# Antibody variants against a BsuPI domain

The target is an intracellular proteinase inhibitor BsuPI domain-containing protein from Paenibacillaceae.

Target sequence: MNLDYEAKVVFIPETGKRGERVTMKVDYENVDPSESDRSVLRISEYGIYDVMKKEGDRSFSWSYSIPWEAPLRTYEIEVYVLDAQGNKGPIQSVRYQVSG

Starting antibody Fv: VH: EVQLVESGAEVKKPGSSVKVSCKASGGSFRASPFSWVRQAPGQGLEWMGRILLLFDSLRYAQKFQGRVTITADESTSTAYMELSSLRSEDTAVYYCARLDYSSTGPDQLYWGQGTTVTVSS VL: QSALTQPASVSGSLGQSVTISCTGTSSEVGDLDRVSWYQQHPGKAPNLMIYDSNRASGVSNRFSGSKSGNTASLTISGLQAEDEADYYCSSDDEDPLYVFGGGTKLTVL

In silico complex, binder last:
């Protein structure tokens, strides 16, 4: 596995409000397509671990409807690839703001 | 796929309590709210309360405040609703419902099969 | 005493269209936010049909939802016998989805 990859992350919308649905899209660069079998989204502070939907060889998406109970803050979200054998790639971190 | 399986039917006497369970499979248990909704014979749907473990949130309908207790056990992926001081008017089908916020598509609302609770003397 | 008002019943003939309304009745409702619609056949659990004007997975395009101000509408086109059921609305605003409309019985003639 090439362990020197980069995650390009886009959120739609870029910031969110409670009760709204957010979609996160991840494109991994500099990874062999054969080694990007799955992508994991993790929000460790809240014990969240989800396998993302595969959109292409190196492209993944994840959607979540922001609960009304969510604190208004910026969240740290982690993503990484898993290869077909379950080997974990380097963790990439991004931030997402819930403002209303 | 998310599935919700509720405990079996119960016959109870007035003044007693009932505890209904709702075992979930699929999805993230802690990230999805679990709601309890009941329906008396020939009547509409009545929300009782909800729990969301992710943010330690618990809400009860005012009508049931003081009589209902909603809990969840993440280790068994099971939500519970206990209703005390039962009256004949509490005879109903009790549903658990789960809004799966973490799906990869549009939000999905899943319902348990319902638990019939009959309160009679 | 629901904050969401639905007609008690509506009817329509096979192949026709019907519309079921859901109207906020308290000052706290204002404009309706995310509105959901549920179909319930006798003896069955409710089934999500519409969430925030979008059809739930696997729901026929004969079902559509809309809203304007404090009123939401479920429209069922090309009525079929199996559409005969009870229909409930709910609204998702600052208060969570804890209030259902009183329900509407659809009779297919």

Every structure and binding outcome here comes from prediction rather than measurement.

## Heavy- and light-chain loops

The first variant carries H:F55→W (H: and L: mark the antibody's heavy and light chains, target residues have no prefix, and each chain is numbered sequentially). This CDR-H2 phenylalanine rests against Y46, P67, E69, A70 and P71. The predicted effect is negative. No reliable binding pose emerges, perhaps because the larger indole does not fit this patch.

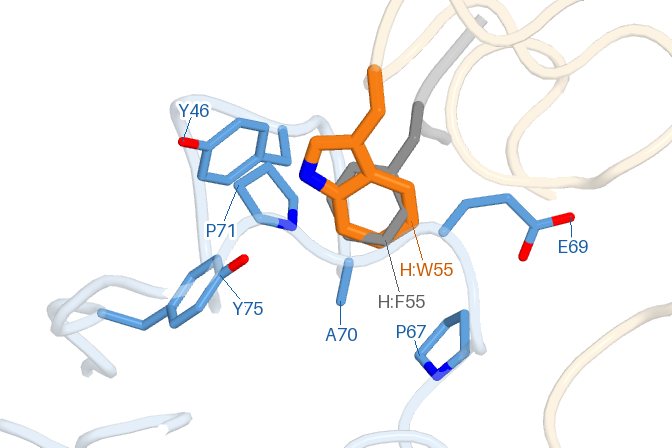
H:F55→W beside Y46, P67, E69, A70 and P71, with the old side chain gray, the new one orange and target residues blue. The close-ups each come from a single predicted structure, whose polar contacts are dashed; the text follows the consensus of the predictions, so the two can differ.

L:D93→E lengthens a CDR-L3 side chain that only grazes W68. It is predicted to be tolerated, without gain, and is not kept. Glutamate grazes W68 too, suggesting that the extra reach adds little.

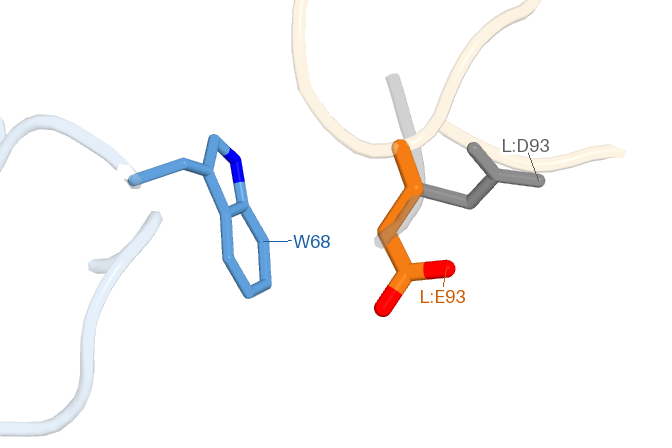
L:D93→E next to W68.

In CDR-H3, H:S102→I, H:P106→W and H:D107→W come together. The serine lies against Y64, the proline brushes R21, and the aspartate forms a salt bridge with R21 and a hydrogen bond with S65. This variant is expected to be a weaker binder. Its placement is uncertain, and either the lost charge or the added bulk could be responsible.

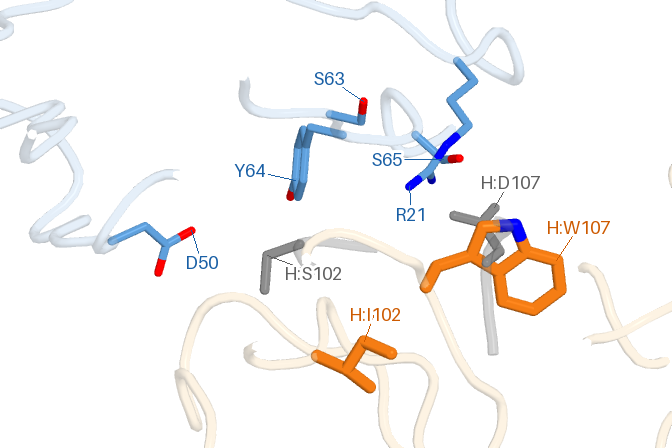
H:S102→I and H:D107→W overlaid on the earlier pose, near R21, Y64 and S65.

The next variant combines H:L52→F, H:L54→F and H:S102→I. Beforehand, H:L52 contacts P67 and E69, H:L54 contacts Y46 and I48, and H:S102 contacts Y64. The predicted effect is neutral, so the start remains the best design so far. H:F52 keeps both partners, H:F54 keeps only Y46, and H:I102 skims R21, S63 and Y64. Gains and losses may cancel.

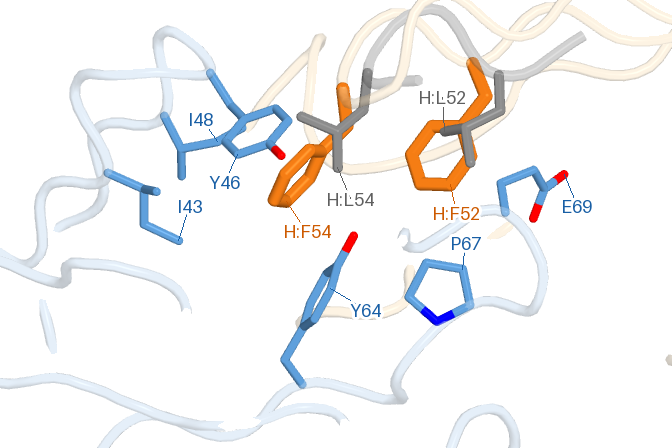
H:L52→F and H:L54→F among Y46, I48, P67 and E69.

H:R30→T, H:G105→D and L:R34→Y alter CDR-H1, CDR-H3 and CDR-L1. H:R30 hydrogen-bonds to the Y46 backbone, the H:G105 backbone bonds to R21, and L:R34 leans on G19. The combination is predicted to be damaging. With no dependable pose, the cause cannot be assigned to any one mutation.

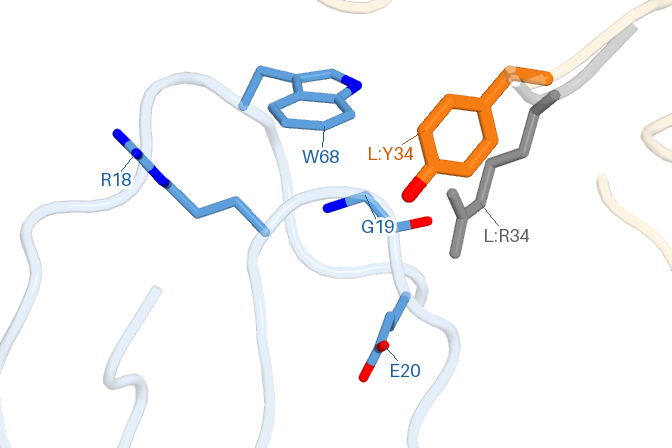
L:R34→Y overlaid on the earlier pose, near R18, G19, E20 and W68.

L:R34→K alone retains the positive charge of the arginine lying against G19. Predicted binding is about the same, and arginine stays. Lysine makes only glancing contact with G19, E20 and W68, while H:S102 loses its packing on Y64. The original contacts seem dispensable in this setting.

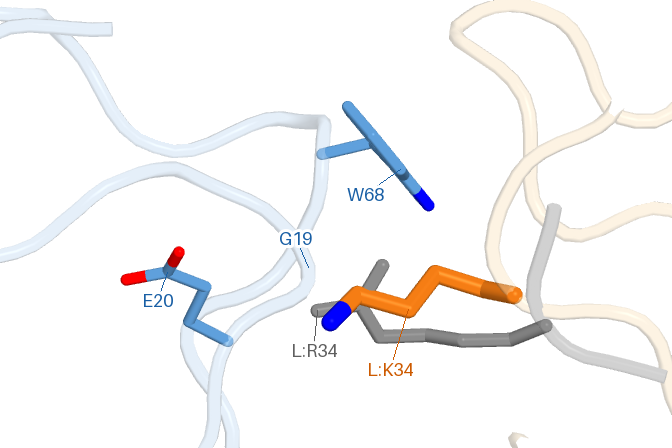
L:R34→K beside G19, E20 and W68.

H:D107→S replaces the carboxylate that engages R21 and S65 with a hydroxyl. This is predicted to weaken binding. The antibody can no longer be placed with confidence, plausibly because a short, neutral serine cannot supply the salt bridge.

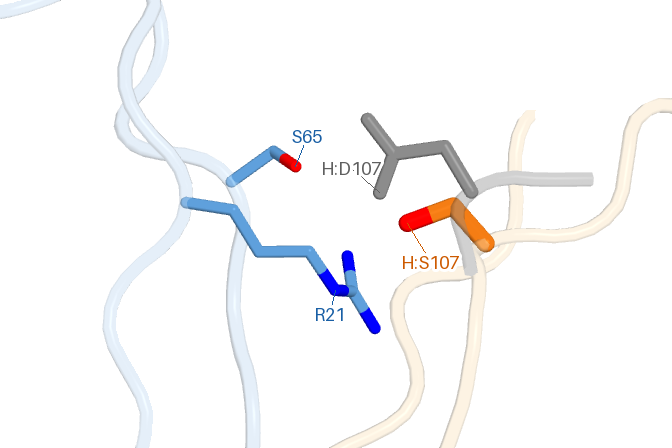
H:D107→S overlaid on the earlier pose, with R21 and S65.

## Around P67, W68 and E69

H:L52→F now comes alone, replacing the leucine that sits against P67 and E69. It is predicted to be advantageous and is carried forward. The ring has the same partners and may cover them better, since aromatic faces pack well on proline. Elsewhere, the H:S102 backbone bonds to R21, and H:S103 gains a hydrogen bond to D50 and contact with W62. Backbone bonds from H:A31 to Y64 and from H:Y101 to S65 disappear, and H:L54 leaves I48. The earlier companions, H:L54→F and H:S102→I, apparently masked the benefit between them.

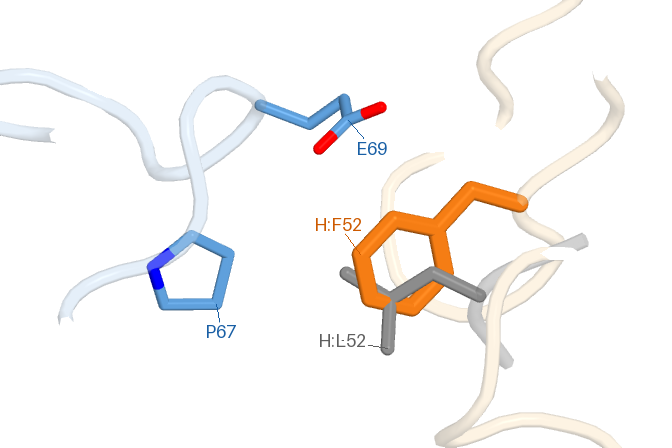
H:L52→F against P67 and E69.

Onto this design come H:R59→V, L:D33→K and L:D93→T. The CDR-H2 arginine has no persistent target contact, and both aspartates just reach W68. The predicted effect is positive, and all three are kept. L:K33 now packs against W68, as does H:R50 against E69, while H:V59 stays unengaged and L:T93 marginal. Lysine's long, cationic side chain may suit the indole, but its contribution is not isolated.

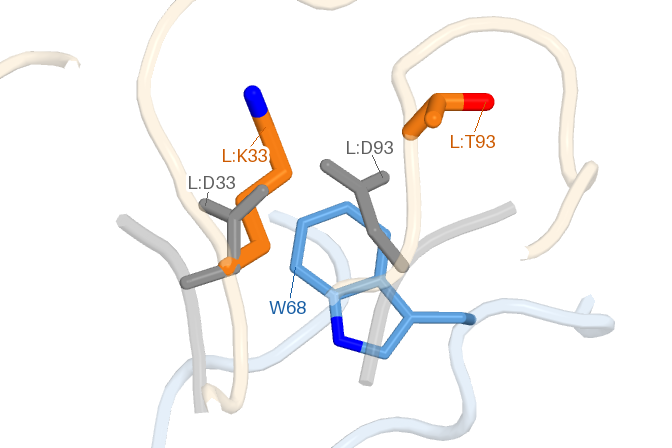
L:D33→K and L:D93→T around W68.

H:F52→W enlarges a ring that, in the best design so far, rests on E69. The variant is expected to be a much weaker binder. It yields no trustworthy pose, which suggests a size limit at this position.

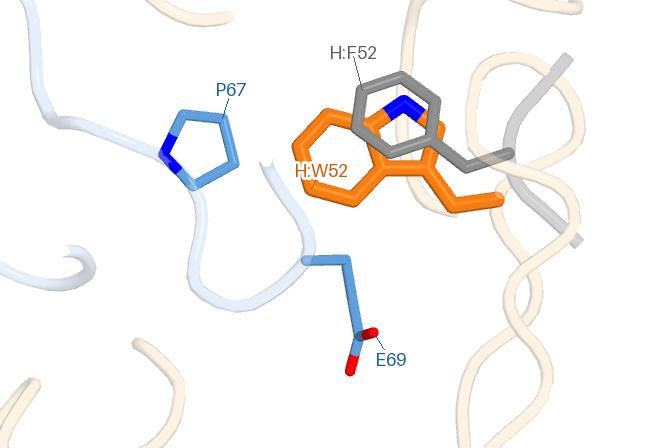
H:F52→W beside P67 and E69.

L:R34→K returns, with the arginine now lying against W68. Again it is predicted to be tolerated, brings no gain and is set aside. Lysine lightly touches G19 and S65, and H:R50 loses its packing on E69. Keeping the charge may be enough here.

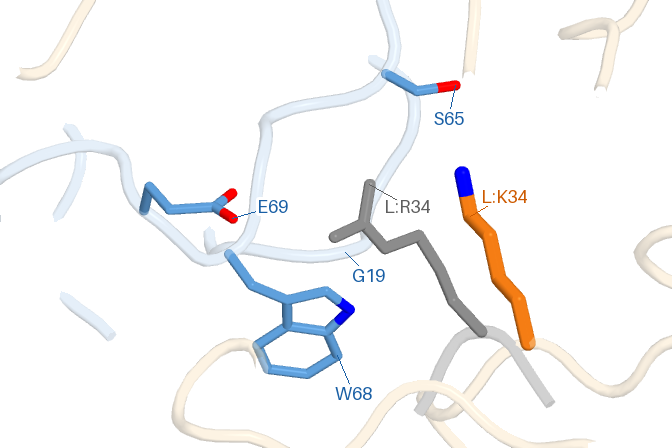
L:R34→K with G19, S65, W68 and E69.

Another variant joins H:R30→V, H:F52→M and H:F55→I. H:R30 by now lacks a stable partner, H:F52 contacts E69, and H:F55 covers Y46, P67 and E69 through P71. The predicted effect is strongly negative. No convincing pose remains; losing both aromatic rings is a likely reason, though the mutations cannot be separated.

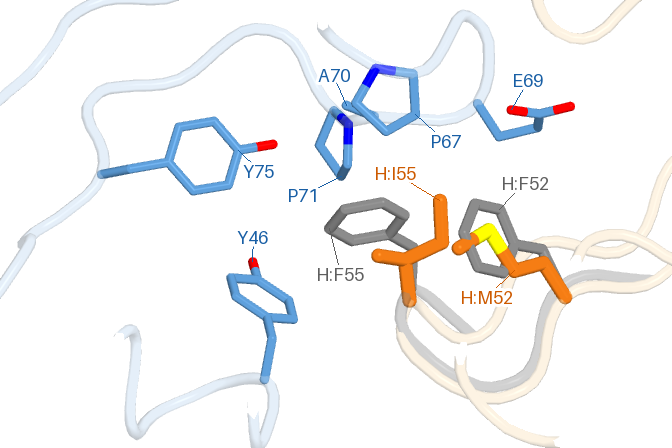
H:F52→M and H:F55→I overlaid on the earlier pose, near Y46, P67, E69 and P71.

## The acidic residues of CDR-L3

L:D92→E extends a residue that both hydrogen-bonds to W68 and packs against it. The mutation is predicted to strengthen binding greatly and joins the best design so far. Glutamate keeps the hydrogen bond without the packing. L:K33 gains a salt bridge with E20, H:T104 meets K53, and H:S103 pairs backbone to backbone with S63 in place of its bond to D50. Packing of H:R50 on E69 and H:Y101 on P67 is lost. The extra methylene may let the antibody settle differently while still holding W68.

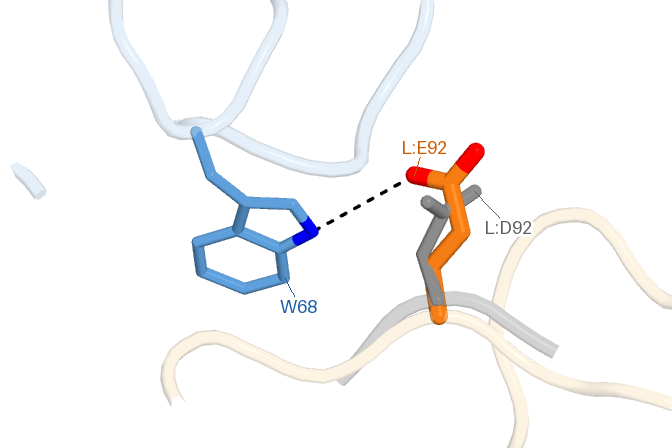
L:D92→E beside W68, with the old binder overlaid on the new pose.

L:E94→D shortens a side chain that forms a salt bridge with R18 and lies against W68. This variant is expected to be a weaker binder. Aspartate holds neither partner, probably for lack of reach. H:R50 and H:V59 now touch W68 and H:Y101 regains P67, but the links from H:T104 to K53 and L:K33 to E20 vanish.

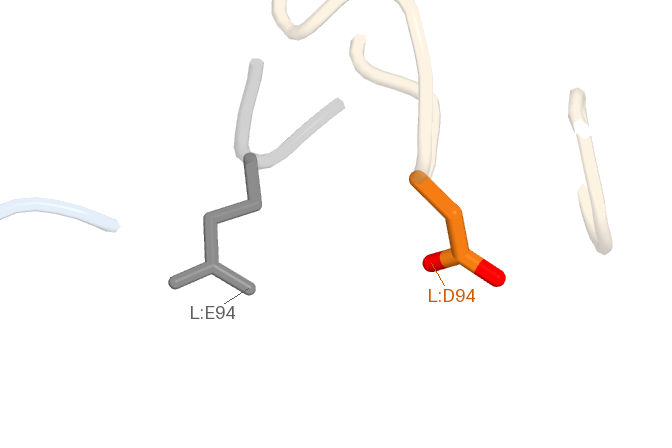
L:E94→D, with the old binder overlaid on the new pose.

## Contacts with P67, G19 and R21

H:F52→V puts a small, branched residue in place of the ring against P67 and E69. It is predicted to be severely damaging. The antibody adopts a different pose, with valine against Y46, presumably because valine cannot fill the original space.

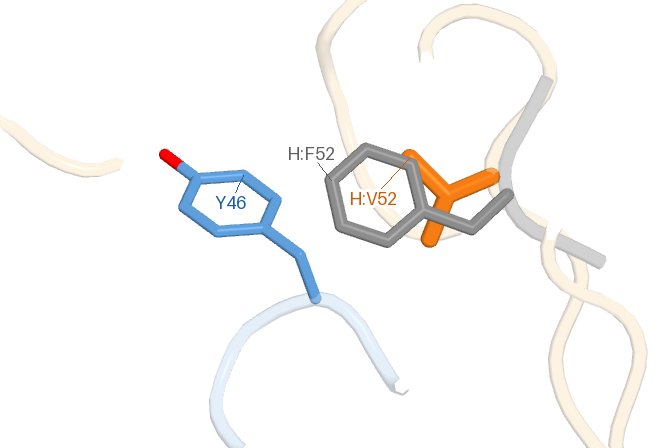
H:F52→V near Y46, with the old binder overlaid on the new pose.

H:F52→L is combined with H:Q108→Y and L:R34→K. H:F52 contacts P67 and E69, while H:Q108 in CDR-H3 has no lasting partner. L:R34 now hydrogen-bonds to the backbones of G19 and I66 and lies against G19 and S65. The set is predicted to weaken binding sharply, and its pose is unresolved. Leucine has already proved less favorable at H:52, and lysine may now be costly because it cannot match arginine's spread of hydrogen-bond donors. The tyrosine's share is unknown.

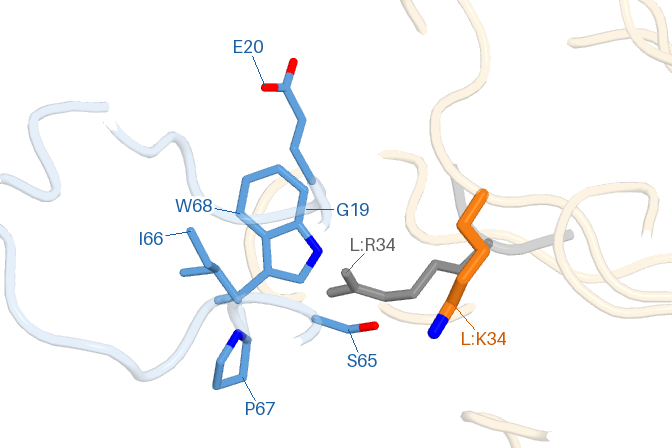
L:R34→K overlaid on the earlier pose, near G19, S65, I66 and W68.

H:D107→G removes the side chain that pairs with R21 and bonds to S65. The predicted effect is strongly negative. Glycine makes no sustained contact, H:T104 leaves K53, and L:K33 loses its bridge to E20. New backbone bonds from H:Y101 to R21 and S65, and contact between H:L54 and I48, do not compensate. As with serine, the missing carboxylate is the likely cause.

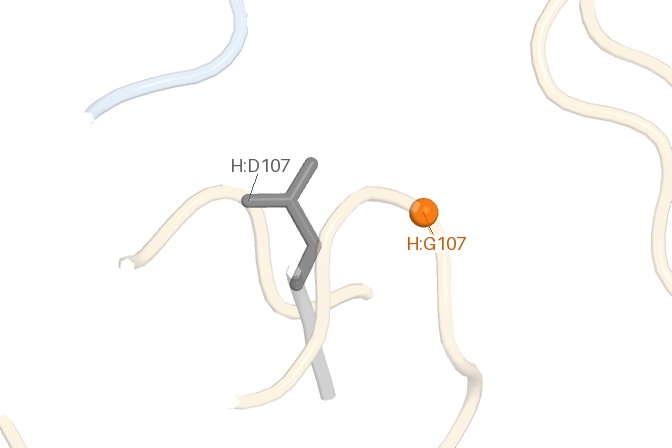
H:D107→G, with the old binder overlaid on the new pose.

## The interface as a whole

The best design overall carries H:L52→F, H:R59→V, L:D33→K, L:D92→E and L:D93→T. Its interface is confidently modelled, and it is expected to be a much stronger binder than the start.

Final sequence: VH: EVQLVESGAEVKKPGSSVKVSCKASGGSFRASPFSWVRQAPGQGLEWMGRIFLLFDSLVYAQKFQGRVTITADESTSTAYMELSSLRSEDTAVYYCARLDYSSTGPDQLYWGQGTTVTVSS VL: QSALTQPASVSGSLGQSVTISCTGTSSEVGDLKRVSWYQQHPGKAPNLMIYDSNRASGVSNRFSGSKSGNTASLTISGLQAEDEADYYCSSETEDPLYVFGGGTKLTVL

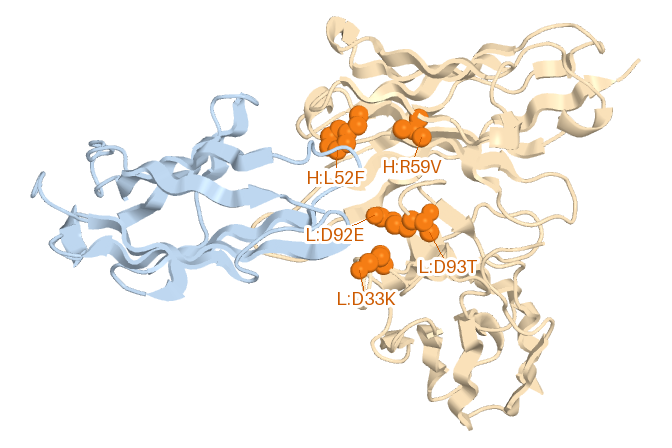
The final complex, with the target pale blue, the binder pale orange and side chains that differ from the start as orange spheres.

The predictions favor phenylalanine at H:52 and H:55 over the patch around P67 and E69, and aspartate at H:107 facing R21 and S65. On the light chain they favor the reach of glutamate, at L:92 toward W68 and at L:94 toward R18 and W68. Basic residues at L:33 and L:34 complement E20 and the nearby backbone, though the evidence for each is less direct.

The predictions argue against tryptophan at H:52 or H:55, smaller aliphatic residues at H:52, removing the acid at H:107, and shortening either glutamate. Even where charge is conserved, a single methylene can markedly change predicted binding to this target.